A proline in a loop just beyond a helix marked the binding site on this target, a bacterial peptidase M15C domain-containing protein. Side chains from both halves of an antibody Fv gathered around its ring.

Target: MTLRQKQSLFARLICELIPHIFDQGYEVTLGDAWAKSGHCKNSNHYIRLAIDLNLFKDGKYLTDTESHKPFGEYWESLHPLCAWGGRFSQPDGNHYSLKHNGRA

Starting Fv: VH: EVQLVQSGAEVKKPGSSVKVSCKASGGSFSSSGFSWVRQAPGQGLEWMGGIYVEFGIINYAQKFQGRVTITADESTSTAYMELSSLRSEDTAVYYCARESLDYRSPDLGFESWGQGTLVTVSS VL: NFMLTQPHSVSESPGKTVTISCTRSSGIIISNLLYWYQQRPGSAPTTVIYRFNKRPSGVPDRFSGSIDSSSNSASLTISGLKTEDEADYYCQSLDTSVRVWVFGGGTKLTVL

Computed backbone of the complex, before any changes:
Amino acid sequence: MTLRQKQSLFARLICELIPHIFDQGYEVTLGDAWAKSGHCKNSNHYIRLAIDLNLFKDGKYLTDTESHKPFGEYWESLHPLCAWGGRFSQPDGNHYSLKHNGRA
Amino acid sequence: EVQLVQSGAEVKKPGSSVKVSCKASGGSFSSSGFSWVRQAPGQGLEWMGGIYVEFGIINYAQKFQGRVTITADESTSTAYMELSSLRSEDTAVYYCARESLDYRSPDLGFESWGQGTLVTVSS
Amino acid sequence: NFMLTQPHSVSESPGKTVTISCTRSSGIIISNLLYWYQQRPGSAPTTVIYRFNKRPSGVPDRFSGSIDSSSNSASLTISGLKTEDEADYYCQSLDTSVRVWVFGGGTKLTVL
């Protein structure tokens, strides 16, 4: 699968995740989907294979990894390449990505 | 409609190894996950491990880690499972099962199964 | 990893309704990852429910599925039981943290 094909898959799978979050009674805003800086070196945000999601319930901004976990696990369920930042050695619970060349 | 045809029954001695094949026809072999599931006589289904062919992602159940090796050969559209250090409790029917990675298809889980391969471990 | 616990056996008369439970031991059931399989004697399993409550083509609508979040369990319900429904039934889910599939222990359905 080429990088462009992975970017297309990522977009398609994000369209599965976001409606699911709203269906569960939560809301999101979109954080960084593409960036030139502000993330770890070689971040998948720099190649459009990662997005940060800001999660809300009843107007409250939820920043903890545990609040993201149901949606992180749902994301992981969508495809073998799906990676959720809550699994990282330094947890990044708002981070949703596809694996590429050993990176998430 | 993907069809999965497995290799024939085997009788093995304790301490030996067995390698079971699963040839797929129809569908896309590369856009597939193949799992190995065994069933001892009178017992339930036990997932052993699986491979996502295109990505080379292989996962094993903890119980079989170190004894099982799962591979796939795209040129022959064949998945393999090898179980080493056989014991009498490894006597079971071994199934291969396929899941589709095509997002346009319904996610039916293990939608295609092989006919099963009986492996008997006895001295 | 988690376990999926099913009753060992259930039985009911033709025309009646049976429910088979599947309880997840740890972590919350992910509805998108809850499957039910039917296995008739001497045959490989076949999918009867996917995504907790959906039926593949060819599966009769008397098969249905549900989740009860308060007990962290799923259920397969078979109404209008027929003798051909006599089989073993397995629930299944994925542990997404390690991508390991888990089957329930299985339930033998007898139709008397």
């Amino acid at each position: 699968m080429t990088l462009r094909q992975k970017q297309s898959l990522f977009a398609r799978l994000i369209c599965e995740l976001i409606p699911h979050i709203f269906d569960q009674g939560y809301e999101v805003t979109l954080g960084d989907a593409w960036a030139k800086s502000g993330h770890c070196k070689n971040s998948n945000h720099y190649i459009r294979l990662a997005i940060d999601l800001n999660l809300f319930k009843d107007g409250k901004y939820l920043t903890d990894t545990e609040s993201h976990k149901p949606f992180g696990e749902y994301w992981e369920s969508l495809h073998p390449l799906c990676a959720w930042g809550g699994r990282f050695s330094q947890p990044d619970g708002n981070h949703y990505s596809l694996k590429h060349n050993g990176r998430a | 409609e993907v069809q999965l045809v497995q290799s024939g029954a085997e009788v093995k001695k304790p301490g030996s190894s067995v390698k079971v094949s699963c040839k797929a026809s129809g569908g896309s072999f590369s856009s597939s996950g193949f799992s190995w599931v065994r069933q001892a006589p009178g017992q339930g289904l036990e997932w052993m491990g699986g491979i996502y062919v295109e990505f080379g992602i292989i996962n094993y159940a903890q119980k079989f880690q170190g004894r099982v090796t799962i591979t796939a050969d795209e040129s022959t559209s064949t998945a393999y499972m090898e179980l080493s250090s056989l014991r009498s409790e490894d006597t079971a029917v071994y199934y291969c099962a396929r899941e589709s990675l095509d997002y346009r298809s319904p996610d039916l889980g293990f939608e295609s199964w092989g006919q099963g391969t009986l492996v008997t471990v006895s001295s | 990893n988690f376990m999926l616990t099913q009753p060992h056996s259930v039985s009911e008369s033709p025309g009646k309704t049976v429910t088979i439970s599947c309880t997840r031991s740890s972590g919350i059931i992910i509805s998108n990852l809850l499957y039910w399989y039917q296995q008739r004697p001497g045959s490989a399993p076949t999918t009867v429910i996917y995504r907790f409550n959906k039926r593949p083509s060819g599966v009769p609508d008397r098969f249905s599925g549900s989740i009860d979040s308060s007990s962290n369990s799923a259920s397969l319900t078979i109404s209008g039981l027929k003798t051909e429904d006599e089989a073993d039934y397995y629930c299944q889910s994925l542990d997404t943290s390690v991508r390991v599939w888990v089957f329930g222990g299985g339930t033998k359905l007898t139709v008397l």

Nothing was measured in a laboratory: the structures were predicted, and every effect was judged by computation. Numbering runs sequentially along each chain. Binder residues are marked VH or VL, and unmarked residues belong to the target.

The proline, Pro80, met VH Tyr52, VH Ile57, VH Leu101 and VL Arg99. VL also lay along the helix bearing Glu73 to Ser77, while VH reached Met1 and the helical Arg12. Each variant was compared with the baseline, the best design up to that point.

## Variant 1

VL I30Y/T96V replaced an isoleucine that grazed Glu73 and a threonine that hydrogen-bonded to Glu76 and touched Ser77. The model suggested that the pair left recognition about the same, so the baseline stayed. VL Tyr30 gained a hydrogen bond to Glu73, while VL Val96 packed against the helix without one. Gain and loss may have cancelled.

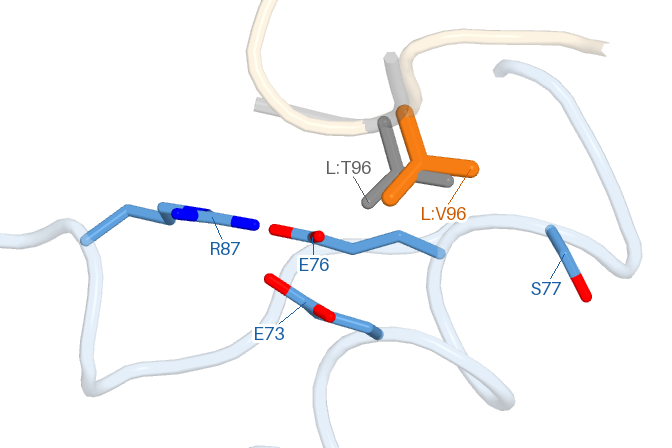
VL T96V, old side chain gray and new orange, with target Glu73, Glu76, Ser77 and Arg87 in blue. These views use one predicted model apiece and draw its polar contacts as dashes; only those that persist from model to model count as bonds in the text.

## Variant 2

VH Y52F/Y103I altered tyrosines resting on Pro80 and Arg12, respectively. According to the prediction, the binder held the target about as well, and neither substitution was kept. VH Phe52 still covered Pro80, and VH Ile103 met Leu9 and Arg12, suggesting that neither hydroxyl was essential.

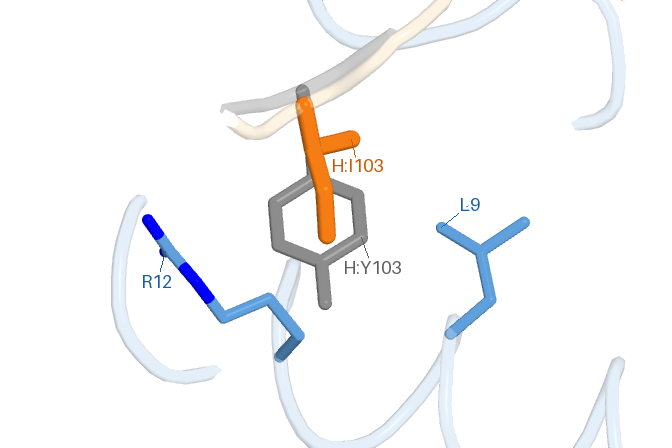
VH Y103I with target Leu9 and Arg12.

## Variant 3

VH Y52M/VL T96L exchanged the ring on Pro80 and the threonine bonded to Glu76. Of baseline and variant, the better predicted binder was by far the baseline. No reliable pose emerged. Methionine may lack the flat face that suits proline, or leucine may crowd the helix.

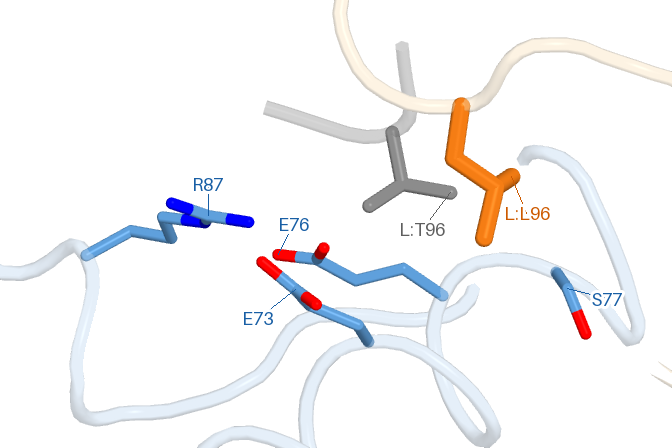
VL T96L with target Glu73, Glu76, Ser77 and Arg87.

## Variant 4

VH Y52F/VL R99E changed two neighbours of Pro80, of which the arginine also hydrogen-bonded to the Glu76 backbone. The complex was expected to form far less readily, and its geometry was uncertain. Since VH Y52F had been tolerated earlier, suspicion fell on the glutamate, which cannot donate that bond and would face an acidic helix.

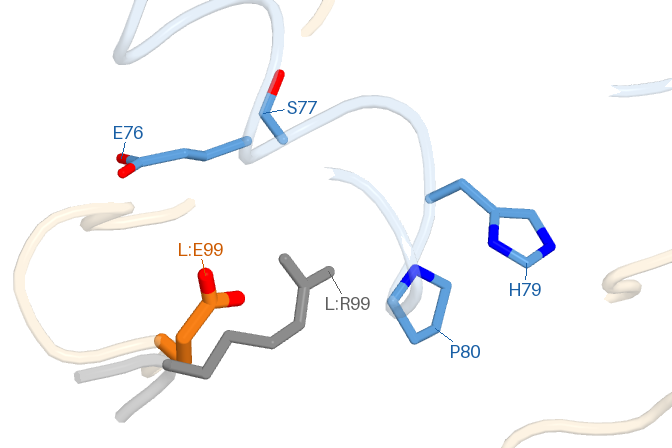
VL R99E with target Glu76, Ser77, His79 and Pro80.

## Variant 5

VH F55V/VL S97G trimmed a phenylalanine lying against Met1, His79 and Leu81, and a serine skimming Glu76 and Arg87. Predicted binding resembled that of the baseline, which was retained. VH Val55 kept only Leu81, but new contacts elsewhere, including VH Tyr103 on Met1, may have compensated.

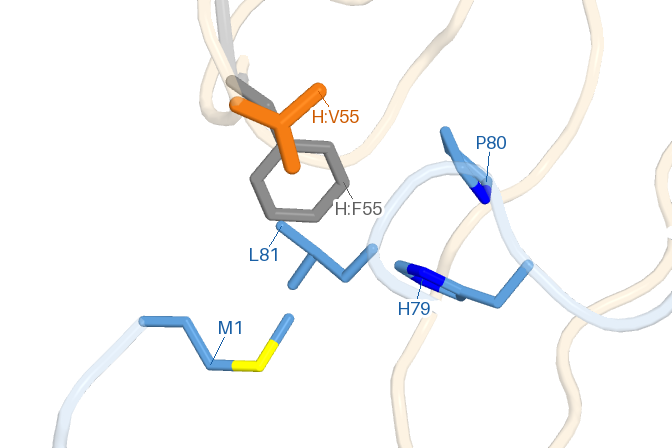
VH F55V with target Met1, His79, Pro80 and Leu81.

## Variant 6

VL S97Y/R99L enlarged that peripheral serine and removed the arginine spanning Glu76 and Pro80. In the model, this binder stuck far worse than the baseline and could not be placed with confidence. Loss of the arginine was again a plausible cause, although the tyrosine's bulk could have contributed.

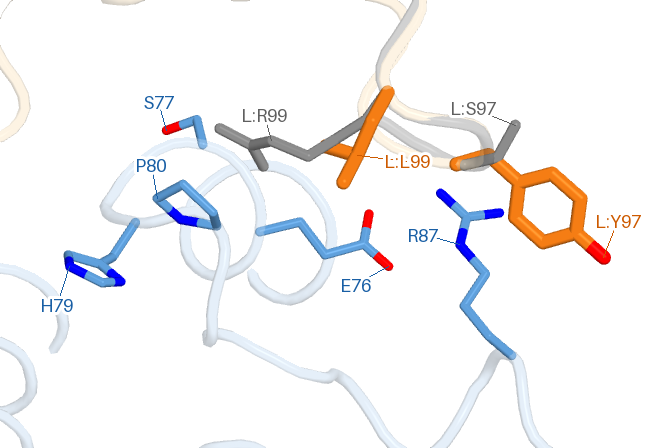
VL S97Y/R99L laid onto the earlier pose, with target Glu76, Pro80 and Arg87.

## Variant 7

VH V53P/D107N involved residues without steady target contact. The model suggested little effect on recognition, and the baseline stood. Neither replacement engaged the target, and a new backbone hydrogen bond between VH Ser105 and Arg12 brought no evident benefit.

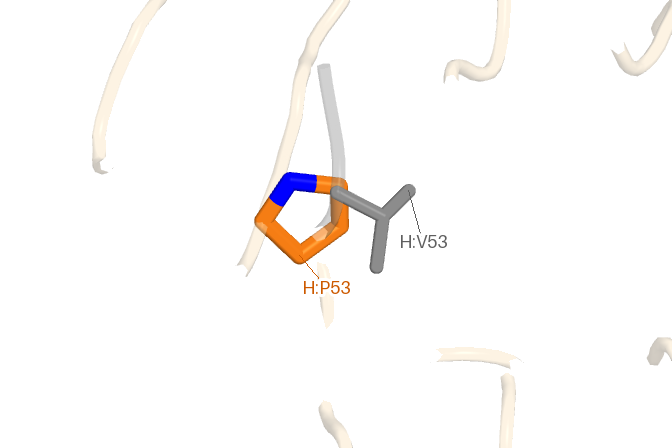
VH V53P, with no target residue close enough to draw.

## Variant 8

VL N32E/S97Q replaced an asparagine against Tyr74 and the serine near Arg87. By prediction, the binder became worse at holding the target. VL Glu32 still touched Tyr74, and VL Gln97 settled against Arg87. Packing did not explain the decline; added negative charge near the acidic helix might.

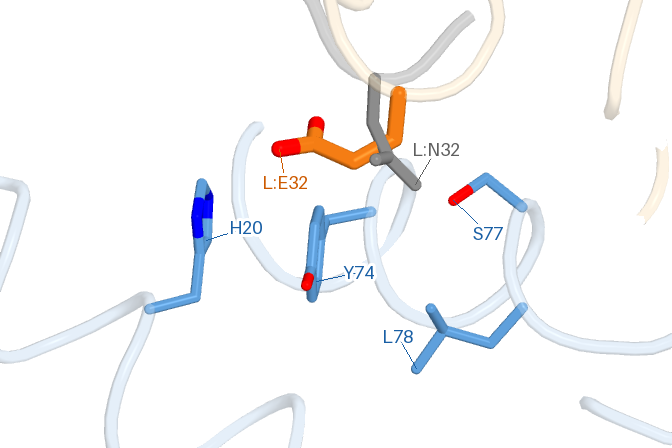
VL N32E with target His20, Tyr74, Ser77 and Leu78.

## Variant 9

VH L108R/E111D changed two CDR-H3 residues that lacked lasting target contact. Of the two designs, the better predicted binder was the variant, which became the baseline. Neither new side chain steadily touched the target, though VH Ser105 gained a backbone hydrogen bond with Arg12. That bond had not sufficed in variant 7, so charge or loop shape may have mattered.

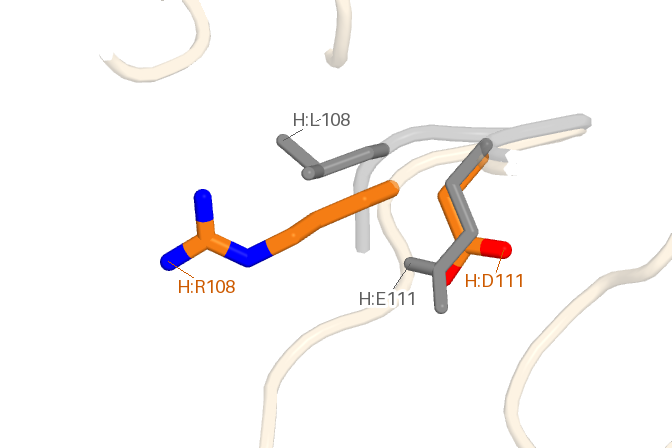
VH L108R/E111D, the old binder laid onto the new pose, with no target residue close enough to draw.

## Variant 10

VH E54W/Y103H removed a glutamate hydrogen-bonded to the Met1 backbone and a tyrosine that now lay along Met1, Gln5, Ser8 and Leu9, bonding to Arg4 and, through backbone, Arg12. The complex was predicted to form far less readily, and no dependable pose remained. Either substitution could have loosened the hold on the target's amino-terminal region.

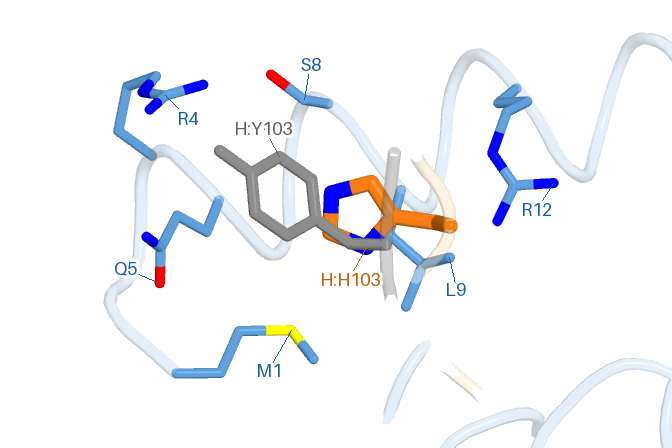
VH Y103H laid onto the earlier pose, with target Met1, Arg4, Gln5, Ser8, Leu9 and Arg12.

## Variant 11

VH S30R/VL L33V altered a serine with no steady target partner and a leucine then resting on Tyr74. This binder was computed to stick better than the baseline, and replaced it. VH Arg30 remained unengaged, while VL Val33 met Ser77 and VL Asn32 gained hydrogen bonds to that serine's backbone and side chain. The smaller valine perhaps let CDR-L1 settle closer, though its effect was not isolated.

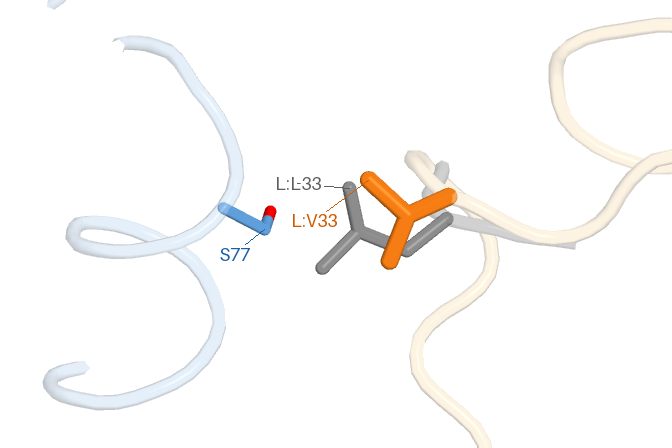
VL L33V, the old binder laid onto the new pose, with target Ser77.

## Variant 12

VH D102Q/Y103W replaced an aspartate brushing Arg12 and the tyrosine stretched from Met1 to Arg12. Modelled binding resembled that of the baseline, so neither was adopted. VH Gln102 made no steady contact, and VH Trp103 leaned only on Arg12, implying that the tyrosine's broader footprint was dispensable.

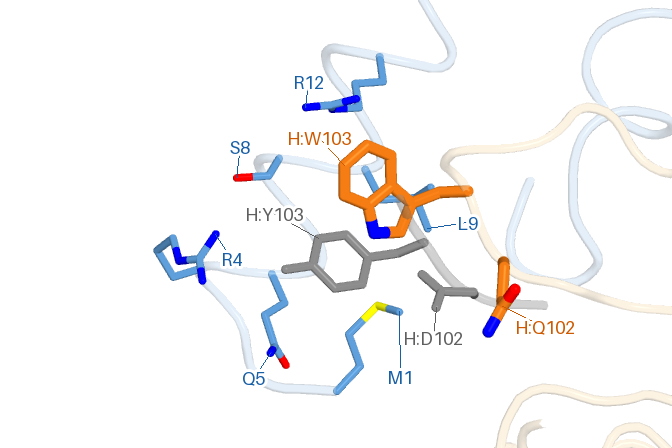
VH D102Q/Y103W with target Met1, Arg4, Gln5, Ser8, Leu9 and Arg12.

## Variant 13

VH S105Y/VL T96K changed the serine sharing a backbone hydrogen bond with Arg12 and the threonine bonded to Glu76. The model suggested that the pair severely hindered recognition. VL Lys96 formed a salt bridge with Glu73, but both original bonds vanished, as did that from VL Asn32 to the Ser77 backbone. The larger side chains may have shifted the fit on both helices.

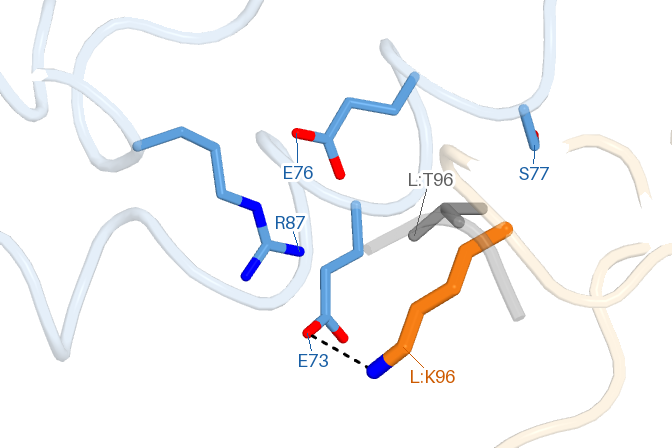
VL T96K with target Glu73, Glu76, Ser77 and Arg87.

## Variant 14

VH E99Q/D107N neutralized two CDR-H3 acids, neither in steady contact with the target. According to the prediction, the binder held the target better, and it became the baseline. The amides stayed unengaged, but VH Phe55 reached Pro80, and VH Tyr103 traded its backbone bond with Arg12 for packing. VH Arg108 also approached the like-charged Arg12. Less negative charge may have suited a site containing Glu16, although VH D107N had brought no gain in variant 7.

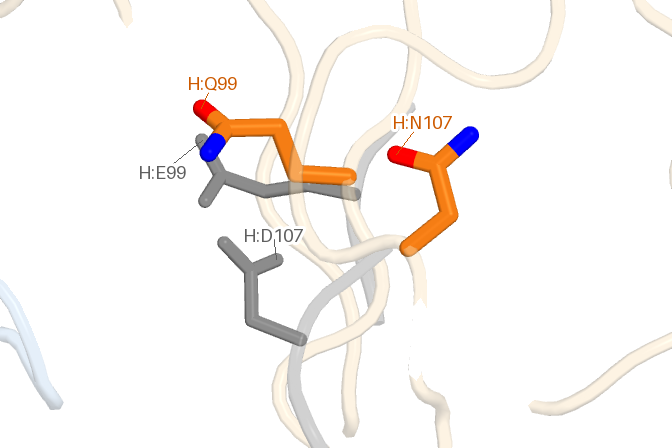
VH E99Q/D107N, with no target residue close enough to draw.

## Variant 15

VL I30F/T96P replaced the isoleucine now against Glu73 and Tyr74, and the threonine bonded to Glu76. Predicted binding trailed that of the baseline. Packing survived, but hydrogen bonds to Glu76 and the Ser77 backbone were lost. Unlike the tyrosine of variant 1, phenylalanine offered no bond in return, which may explain the difference.

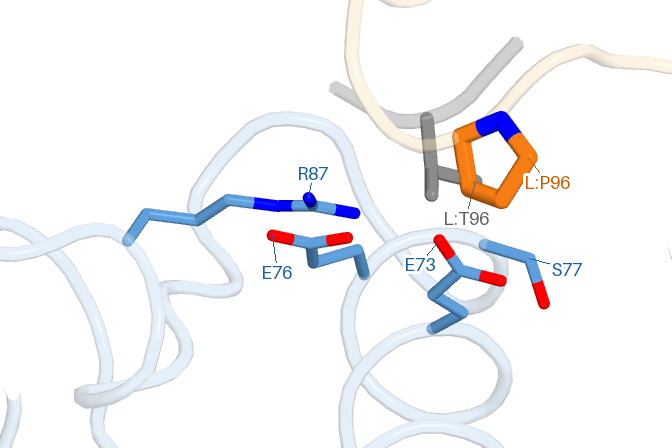
VL T96P with target Glu73, Glu76, Ser77 and Arg87.

## Variant 16

VH R108A/VL V33T removed an arginine that sat near Arg12, by now salt-bridged to Glu16, and the valine on Ser77. Of the two designs, the baseline was the better predicted binder. VL Thr33 still touched Ser77, whereas VH Ala108 had no steady partner, making the lost salt bridge the likelier cause.

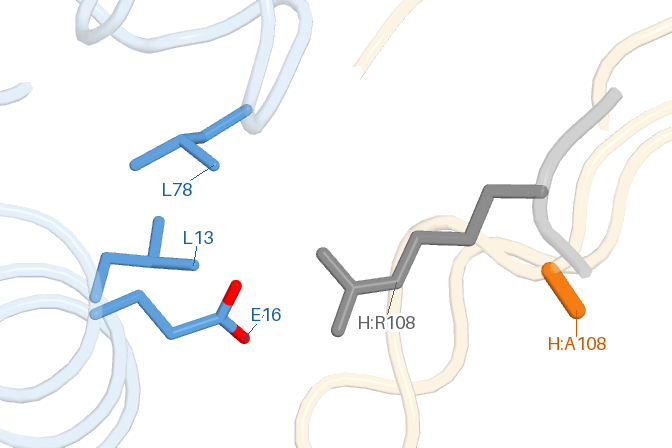
VH R108A with target Leu13, Glu16 and Leu78.

## What the predictions favored

The best design was variant 14, carrying VH S30R/E99Q/D107N/L108R/E111D and VL L33V. It was predicted to bind far better than the starting Fv, through a confidently modelled interface.

Final Fv: VH: EVQLVQSGAEVKKPGSSVKVSCKASGGSFRSSGFSWVRQAPGQGLEWMGGIYVEFGIINYAQKFQGRVTITADESTSTAYMELSSLRSEDTAVYYCARQSLDYRSPNRGFDSWGQGTLVTVSS VL: NFMLTQPHSVSESPGKTVTISCTRSSGIIISNVLYWYQQRPGSAPTTVIYRFNKRPSGVPDRFSGSIDSSSNSASLTISGLKTEDEADYYCQSLDTSVRVWVFGGGTKLTVL

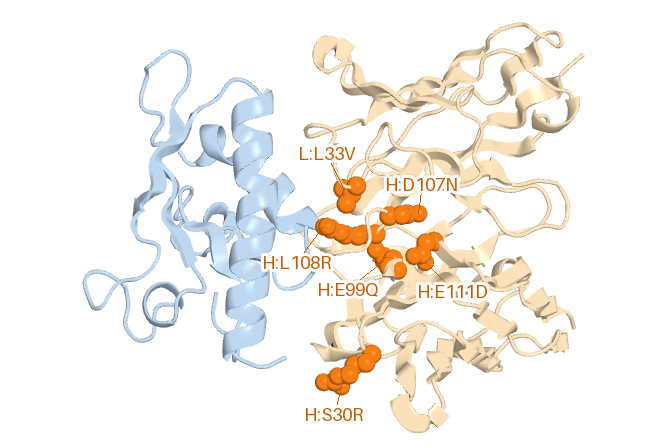
The final complex, target pale blue and binder pale orange, with side chains differing from the start as orange spheres.

The predictions favored enclosing Pro80 with an aromatic ring at VH 52, nonpolar side chains at VH 55 and 101, and VL Arg99, which also bonded to the Glu76 and His79 backbones. Along the acidic helix they favored compact hydrogen-bonding residues, VL Asn32 and VL Thr96, with a small VL Val33. On the amino-terminal side, VH Glu54 held the Met1 backbone, VH 103 accepted tyrosine, isoleucine or tryptophan against Arg12, and VH Arg108 and VL Arg51 paired with Glu16. Every advance made VH more positive, at positions initially out of contact.

The predictions argued against losing VL Arg99 or VH Arg108, placing an acid at VL 32, or putting leucine, lysine or proline at VL 96. VH Y52M, VH S105Y and VH E54W/Y103H also accompanied large predicted losses. Because the substitutions came in pairs, each individual warning remains an inference.